User: The target is a cystatin domain-containing protein from Mytilus: MSKPQIYGGWGPEQRSDADIQALVDNNPQMISLLRAAMNDQVLQVTSLTYRSQVVAGINYVVKVRTQNNEHVLLRIFQPLPGQGQLELVKFKVTEPIPTEF

The starting nanobody, numbered sequentially along its chain, is: EVQLVESGGGLVRAGGSLRLSCAASLRTSDYIISTMGWFRQDPGKEREFVAAIFFIVDYTSYPDSVKGRFTISKDNARNAVYLQMNNLKPEDTAVYYCAVQVLGLTGPGELYYWGQGTQVTVSS

Predicted starting complex, target first:
């Protein structure tokens, strides 16, 4: 059923859920970094989709949306248990949810 | 706020099998389990990663030293994981520790918890 132990490849884009939202929300300073990079009105983000990559831990690319419908891709690293904390590696402001080509 | 209950350790002859269990008890519904795993440690040595299972994306990870012999599995309903250890060798003798990582549903607050450990002894 699942694809356990996939090495190095990025999985398909999947719809987010409450678990991915929790993963996103557990990155300290994410909101302050987004406010500095985008605008000071950002209060929270809603995760839309994600992809994952198995390494020594898991990399995630999560597409999120601010309350003003601004899109951001978040790169988050989740290490193996006992080997560190979640890390917001980087982010990139992208286009809104497509309503155009 | 998380309690881990480990069981299943013991004495076994080389070539035998053991099954370890670890159940996480969450005190409040404000947390979810994101990862559970097993580590082991001999006296005087560094703690060694043995197995992990990620709950969010259903991924398991093992070092080469146990790959093919050990299998981690989960029971989502019980917030528990199991480590099936087959073809045990004397070098697998160690105290085995369960570890859990939880995430807060209302914002940052990653939490790690370790069990107290269970002894596994493999005699030649």
């Amino acid at each position: 059923m699942s694809k356990p132990q996939i090495y190095g490849g990025w999985g398909p884009e999947q719809r987010s859920d409450a678990d991915i939202q929790a993963l996103v929300d557990n990155n300290p300073q994410m909101i302050s970094l987004l406010r500095a990079a985008m605008n000071d009105q950002v209060l929270q983000v809603t995760s839309l989709t994600y992809r994952s990559q198995v390494v020594a831990g898991i990399n995630y690319v999560v597409k999120v949306r601010t309350q003003n419908n601004e899109h951001v891709l978040l790169r988050i690293f989740q290490p193996l248990p006992g080997q560190g904390q979640l890390e917001l590696v980087k982010f990139k402001v992208t286009e809104p949810i497509p309503t155009e080509f | 706020e998380v309690q881990l209950v480990e069981s299943g350790g013991g004495l076994v002859r080389a070539g035998g099998s053991l099954r370890l269990s670890c159940a996480a008890s969450l005190r409040t519904s404000d947390y979810i389990i994101s990862t559970m795993g097993w580590f082991r440690q001999d006296p005087g040595k560094e703690r060694e990663f043995v197995a992990a299972i990620f709950f969010i994306v259903d991924y398991t990870s093992y070092p080469d030293s146990v790959k093919g012999r050990f299998t981690i599995s989960k029971d989502n309903a019980r917030n528990a994981v199991y480590l099936q250890m087959n073809n045990l060798k004397p070098e697998d003798t160690a105290v085995y520790y369960c570890a859990v990582q939880v995430l807060g549903l209302t914002g940052p607050g990653e939490l790690y918890y370790w069990g107290q450990g269970t002894q596994v002894t493999v005699s030649s």

Advisor: All structures and binding effects here are computed estimates, untested by experiment.

User: The first trial gives the nanobody phenylalanine in place of Tyr59 in CDR2 and tryptophan in place of Tyr112 in CDR3. What happens?

Advisor: Predicted affinity is essentially unchanged, so the starting design remains the reference. Position 59 stays against the target's Val54 and Ile58 but trades Gln5 for Tyr7. Position 112 gives up a hydrogen bond to the target's Gly84 backbone and meets Pro81 instead. Gains and losses may cancel.

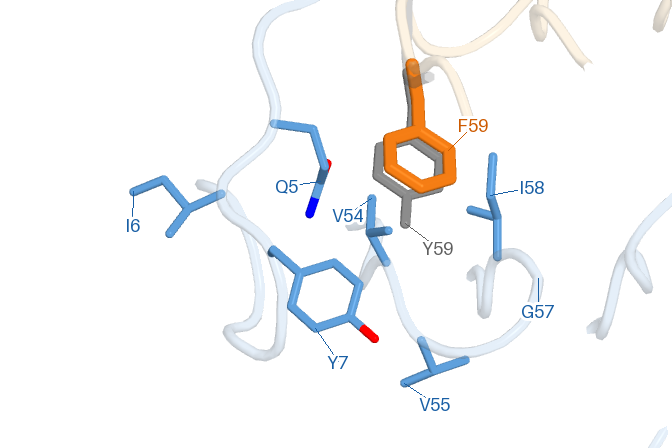
Phenylalanine in place of Tyr59 near target Tyr7, Val54 and Ile58, with the old side chain gray, the new orange and target residues blue. Dashes in these pictures mark polar contacts in a single prediction; some don't hold up in repeat predictions, and the text doesn't count them.

User: What about aspartate in place of Gly37 in CDR1?

Advisor: The variant is expected to be a much weaker binder, with no reliable placement on the target. Glycine only grazes the target's Pro81, and a charged side chain probably fits poorly beside that nonpolar ring.

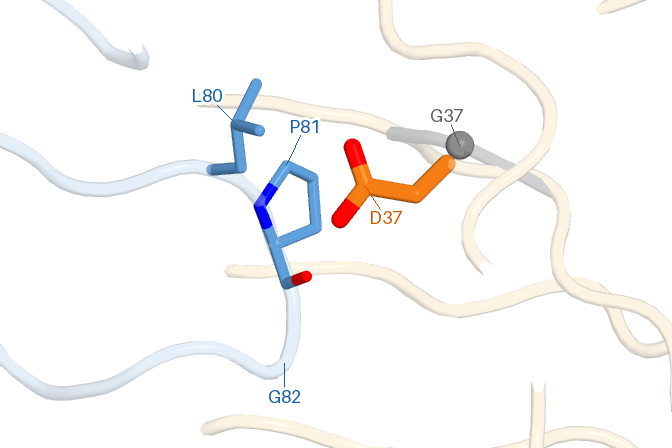
Aspartate in place of Gly37, overlaid on the reference pose near target Leu80, Pro81 and Gly82.

User: And tyrosine in place of Ile56 in CDR2?

Advisor: Predicted affinity decreases sharply, and the binding position becomes uncertain. Isoleucine rests against Asp19, Ile20 and Leu23 on the target's helix, where a large aromatic ring may not fit.

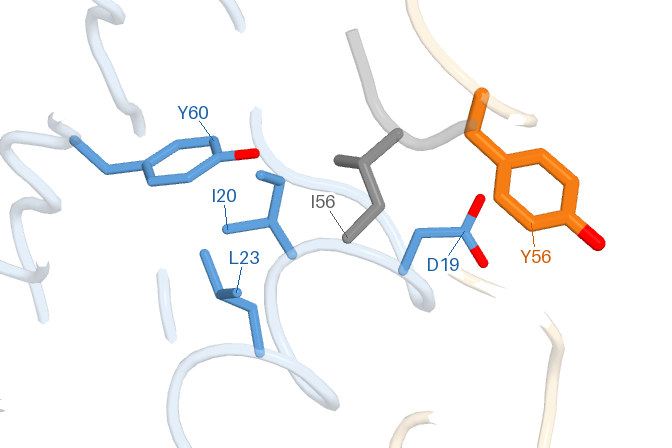
Tyrosine in place of Ile56, overlaid on the reference pose near target Asp19, Ile20 and Leu23.

User: How does glutamine in place of Thr35 in CDR1 fare?

Advisor: The modelled interaction is about as strong as before. Threonine hydrogen-bonds to the target's Gln78, while the longer glutamine reaches the Pro79 backbone. Both touch Pro81, so this looks like an even exchange.

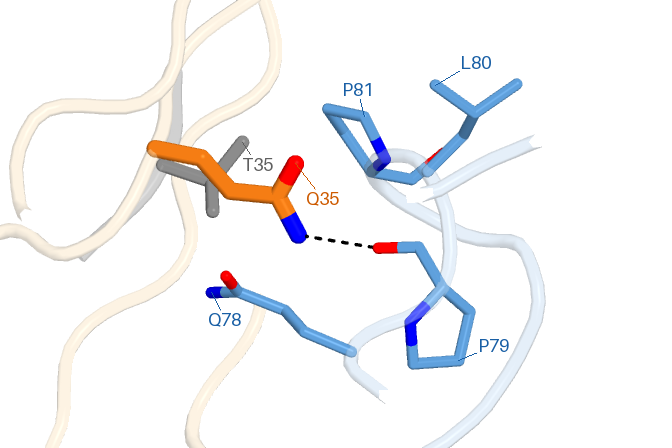
Glutamine in place of Thr35 beside target Gln78, Pro79 and Pro81.

User: What does arginine in place of Tyr59 do?

Advisor: Predicted affinity increases, making this the new reference. Arginine keeps tyrosine's contact with the target's Val54 but leaves Gln5 and Ile58. Elsewhere, binder Val57 meets target Tyr50, binder Ser61 hydrogen-bonds to the target's Val55 backbone, and binder Ala99 reaches target Pro81, while some other contacts lapse. The benefit may come from this resettling.

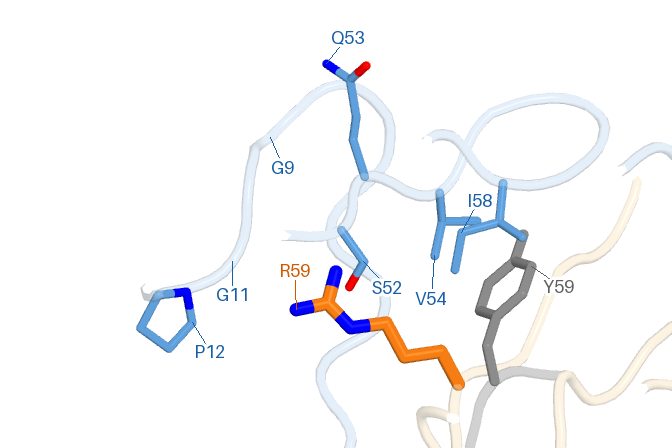
Arginine in place of Tyr59 near target Ser52, Val54 and Ile58.

User: With Arg59 kept, how about arginine in place of Ser34 in CDR1?

Advisor: The modelled interaction gets far weaker, and no dependable complex emerges. The small serine hydrogen-bonds to the target's Gln78, and a long, charged side chain probably crowds that spot.

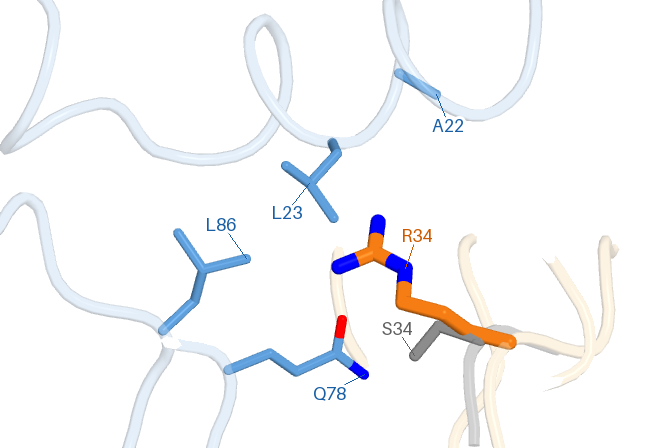
Arginine in place of Ser34, with target Leu23, Gln78 and Leu86.

User: What follows from tyrosine in place of Gly109 in CDR3?

Advisor: This is expected to be a weaker binder. Glycine's backbone hydrogen-bonds to the target's Asn26, whereas tyrosine hardly reaches that residue. The loop may need glycine's flexibility to present its backbone.

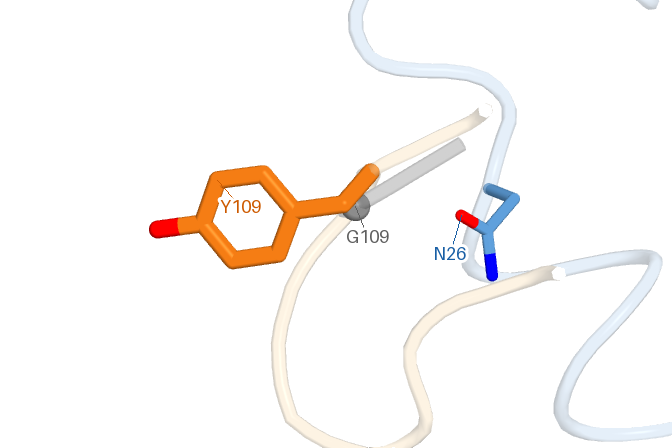
Tyrosine in place of Gly109 beside target Asn26.

User: Suppose there is histidine in place of Ser34 and glycine in place of Leu103 in CDR3?

Advisor: Predicted affinity decreases steeply, with no trustworthy binding position. Histidine may disturb serine's bond to the target's Gln78, and glycine removes the side chain lying against target Leu23, Asn26 and Leu86. Either replacement could be responsible.

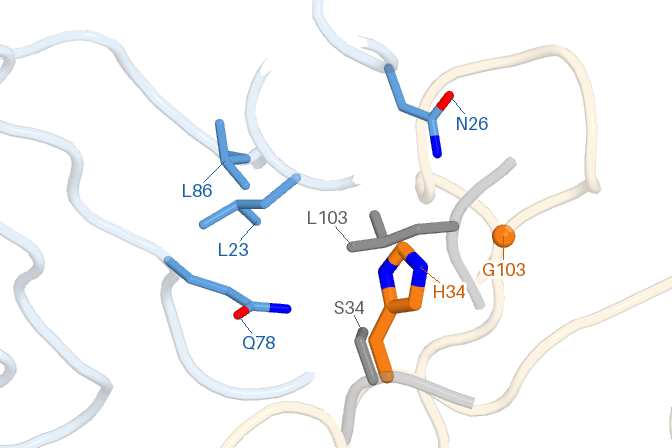
Histidine in place of Ser34 and glycine in place of Leu103, with target Leu23, Asn26, Gln78 and Leu86.

User: What about arginine in place of Ile32 in CDR1, with glutamine in place of Glu110 in CDR3?

Advisor: The modelled interaction holds roughly steady, and the reference stays. Arginine turns a simple contact with the target's Asp19 into a salt bridge. Glutamine loses glutamate's hydrogen bond to the target's Leu86 backbone and only brushes Gln85, possibly offsetting that gain.

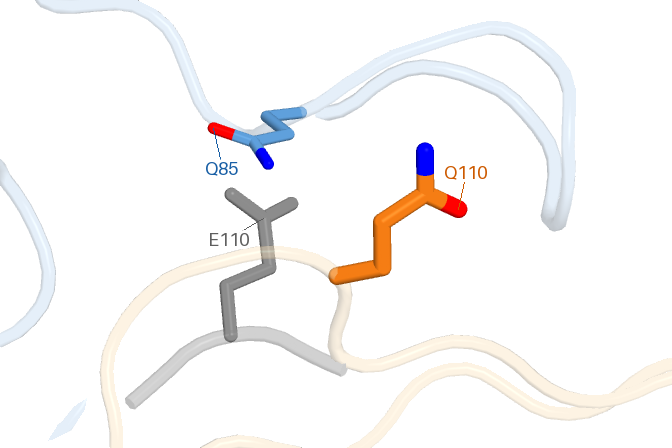
Glutamine in place of Glu110 near target Gln85, with the old binder overlaid on the new pose.

User: And isoleucine in place of Val57 in CDR2?

Advisor: The modelled interaction gets weaker. Valine touches the target's Tyr50, while isoleucine meets Ser52, Ile58 and Tyr60 instead. Binder Ser61 also loses its bond to the target's Val55 backbone, so the extra bulk may shift the loop unfavorably.

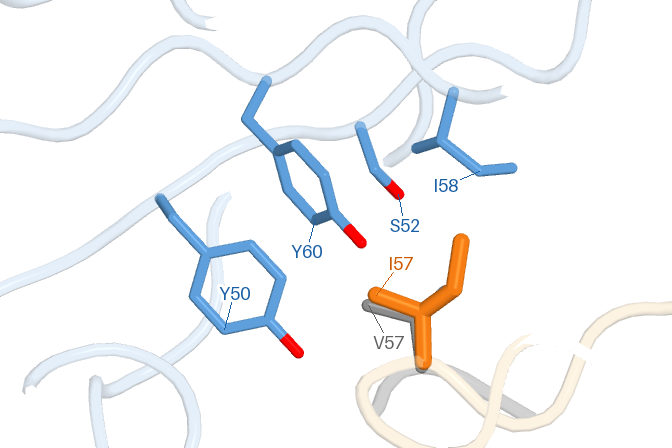
Isoleucine in place of Val57 among target Tyr50, Ser52, Ile58 and Tyr60.

User: How do proline in place of Phe54 and lysine in place of Arg59, both in CDR2, work out?

Advisor: A much weaker binder is expected, and its placement is unresolved. Phenylalanine covers the target's Gly57 and Ile58, and arginine touches Val54. Proline removes the aromatic ring and constrains the backbone, making it the likelier cause, but the trial cannot separate it from lysine.

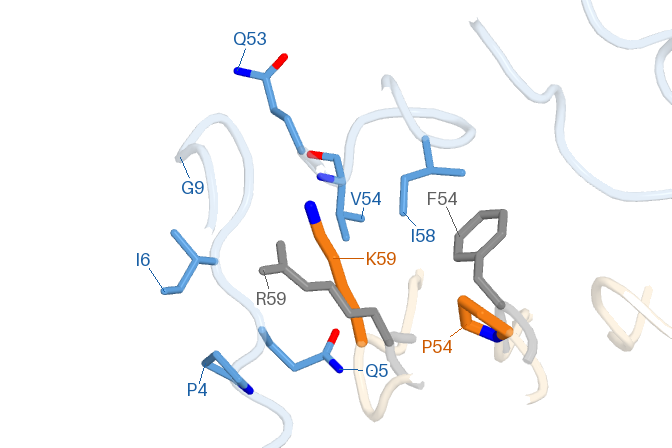
Proline in place of Phe54 and lysine in place of Arg59, overlaid on the reference pose near target Val54 and Ile58.

User: What about valine in place of Ile32?

Advisor: Predicted affinity decreases. Isoleucine lies against the target's Asp19, which the shorter valine scarcely touches, suggesting that reach matters here.

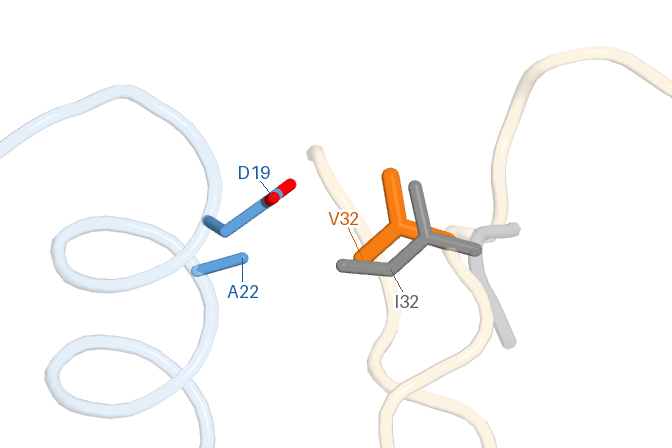
Valine in place of Ile32 near target Asp19 and Ala22.

User: And serine in place of Gly104 in CDR3?

Advisor: There is no clear change in predicted affinity, so glycine stays. The backbone hydrogen bond to the target's Asn26 survives, and binder Leu103 picks up target Ala22. A small side chain seems tolerated.

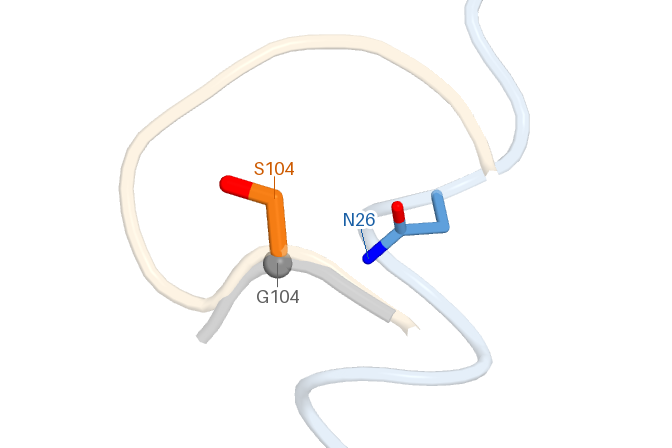
Serine in place of Gly104 beside target Asn26.

User: What does aspartate in place of Ile56 do?

Advisor: The modelled interaction gets much weaker, leaving no credible docked arrangement. A negative charge would sit near the target's Asp19 and nonpolar Ile20 and Leu23. Together with the tyrosine result, this suggests a need for a compact hydrophobic side chain.

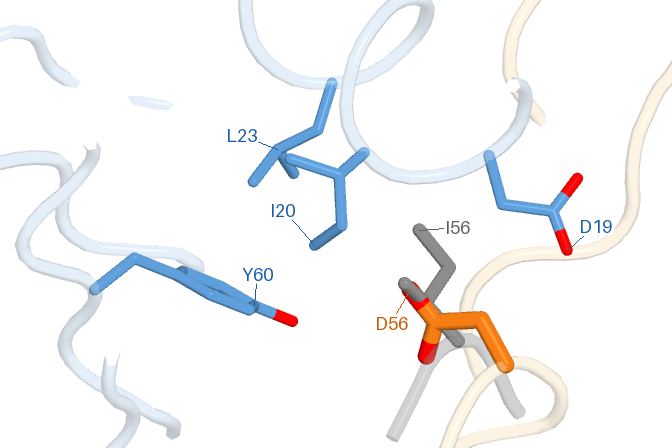
Aspartate in place of Ile56, overlaid on the reference pose near target Asp19, Ile20 and Leu23.

User: How about aspartate in place of Tyr112?

Advisor: This is expected to be a stronger binder and becomes the reference. In the previous reference, tyrosine merely touches the target's Gly82; aspartate hydrogen-bonds to that residue's backbone and contacts Pro81. Binder Arg59 gains a bond to the target's Ser52 backbone, and binder Phe54 reaches target Val54 and Leu80, though binder Thr35 loses its bond to target Gln78. A short hydrogen-bond acceptor may suit this loop's exposed backbone.

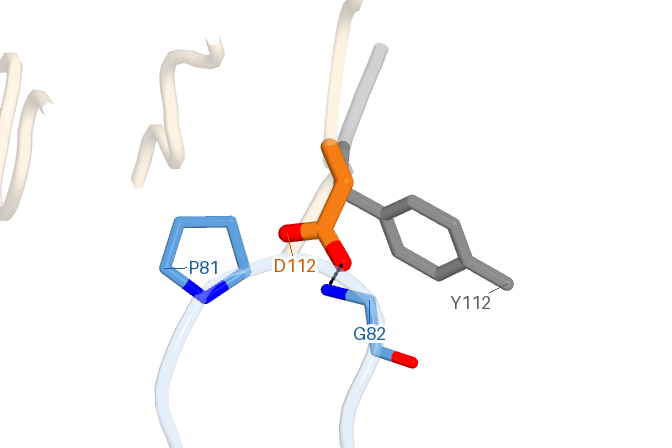
Aspartate in place of Tyr112 beside target Pro81 and Gly82.

User: From there, what about histidine in place of Arg59 and leucine in place of Asp112?

Advisor: Predicted affinity decreases. Histidine touches the target's Val54 and Ile58 but lacks arginine's hydrogen bonding to Ser52. Leucine contacts the target's Gly82, yet its side chain cannot hydrogen-bond there. Both losses could contribute.

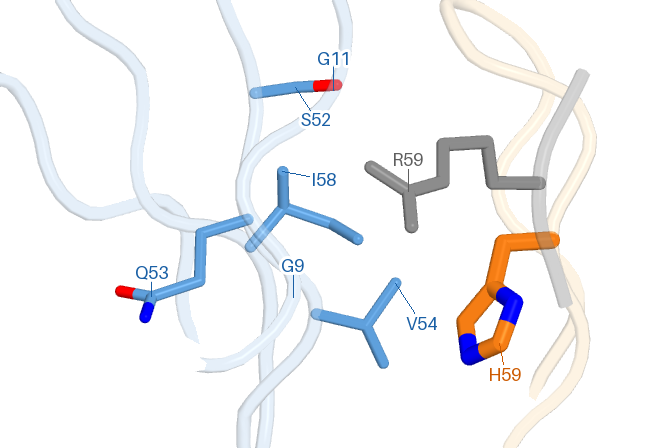
Histidine in place of Arg59 near target Ser52, Val54 and Ile58.

User: And asparagine in place of Thr106 with glutamine in place of Glu110, both in CDR3?

Advisor: The modelled interaction gets stronger, and both replacements enter the reference. Glutamine keeps the bond to the target's Leu86 backbone and adds one to Gly84, plausibly because its amide can donate as well as accept. Neither residue at 106 contacts the target consistently. Still, glutamine behaved differently alongside Arg32 and is never tried alone, so the credit belongs to the pair.

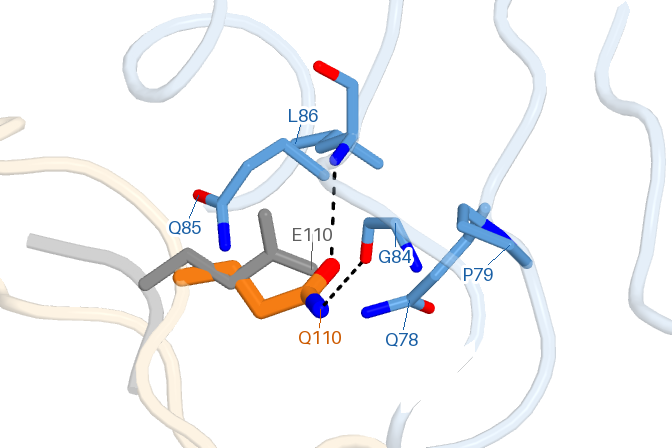
Glutamine in place of Glu110 beside target Gly84, Gln85 and Leu86.

User: Which design is best overall, and what does this target want?

Advisor: The best carries Arg59, Asn106, Gln110 and Asp112: EVQLVESGGGLVRAGGSLRLSCAASLRTSDYIISTMGWFRQDPGKEREFVAAIFFIVDRTSYPDSVKGRFTISKDNARNAVYLQMNNLKPEDTAVYYCAVQVLGLNGPGQLDYWGQGTQVTVSS

It is expected to be a much stronger binder than the start, though its modelled interface is only moderately certain.

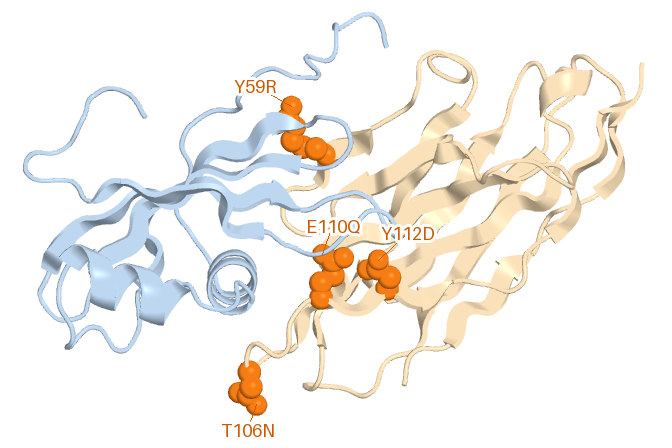
The final complex, with the target pale blue, the binder pale orange and the changed side chains as orange spheres.

Against the target's helix, the predictions favor a compact hydrophobic Ile56, enough length at binder position 32 to reach target Asp19, and a flexible Gly109 whose backbone, like that of Gly104, bonds to target Asn26. Binder Leu103 also covers this helix, although its importance is not isolated.

Along the target's strands, they favor a small polar Ser34 facing target Gln78, valine at 57 and the long hydrogen-bond donor Arg59 near target Ser52, with aromatic Phe54 retained over target Gly57 and Ile58. At the target's loop from Pro79 to Leu86, the best design surrounds Pro81 with largely nonpolar contacts and bonds to the backbone through binder Gln101, Gln110 and Asp112.

The predictions argue against aspartate at binder positions 37 and 56, extra bulk at 34, 56, 57 and 109, and a shorter side chain at 32.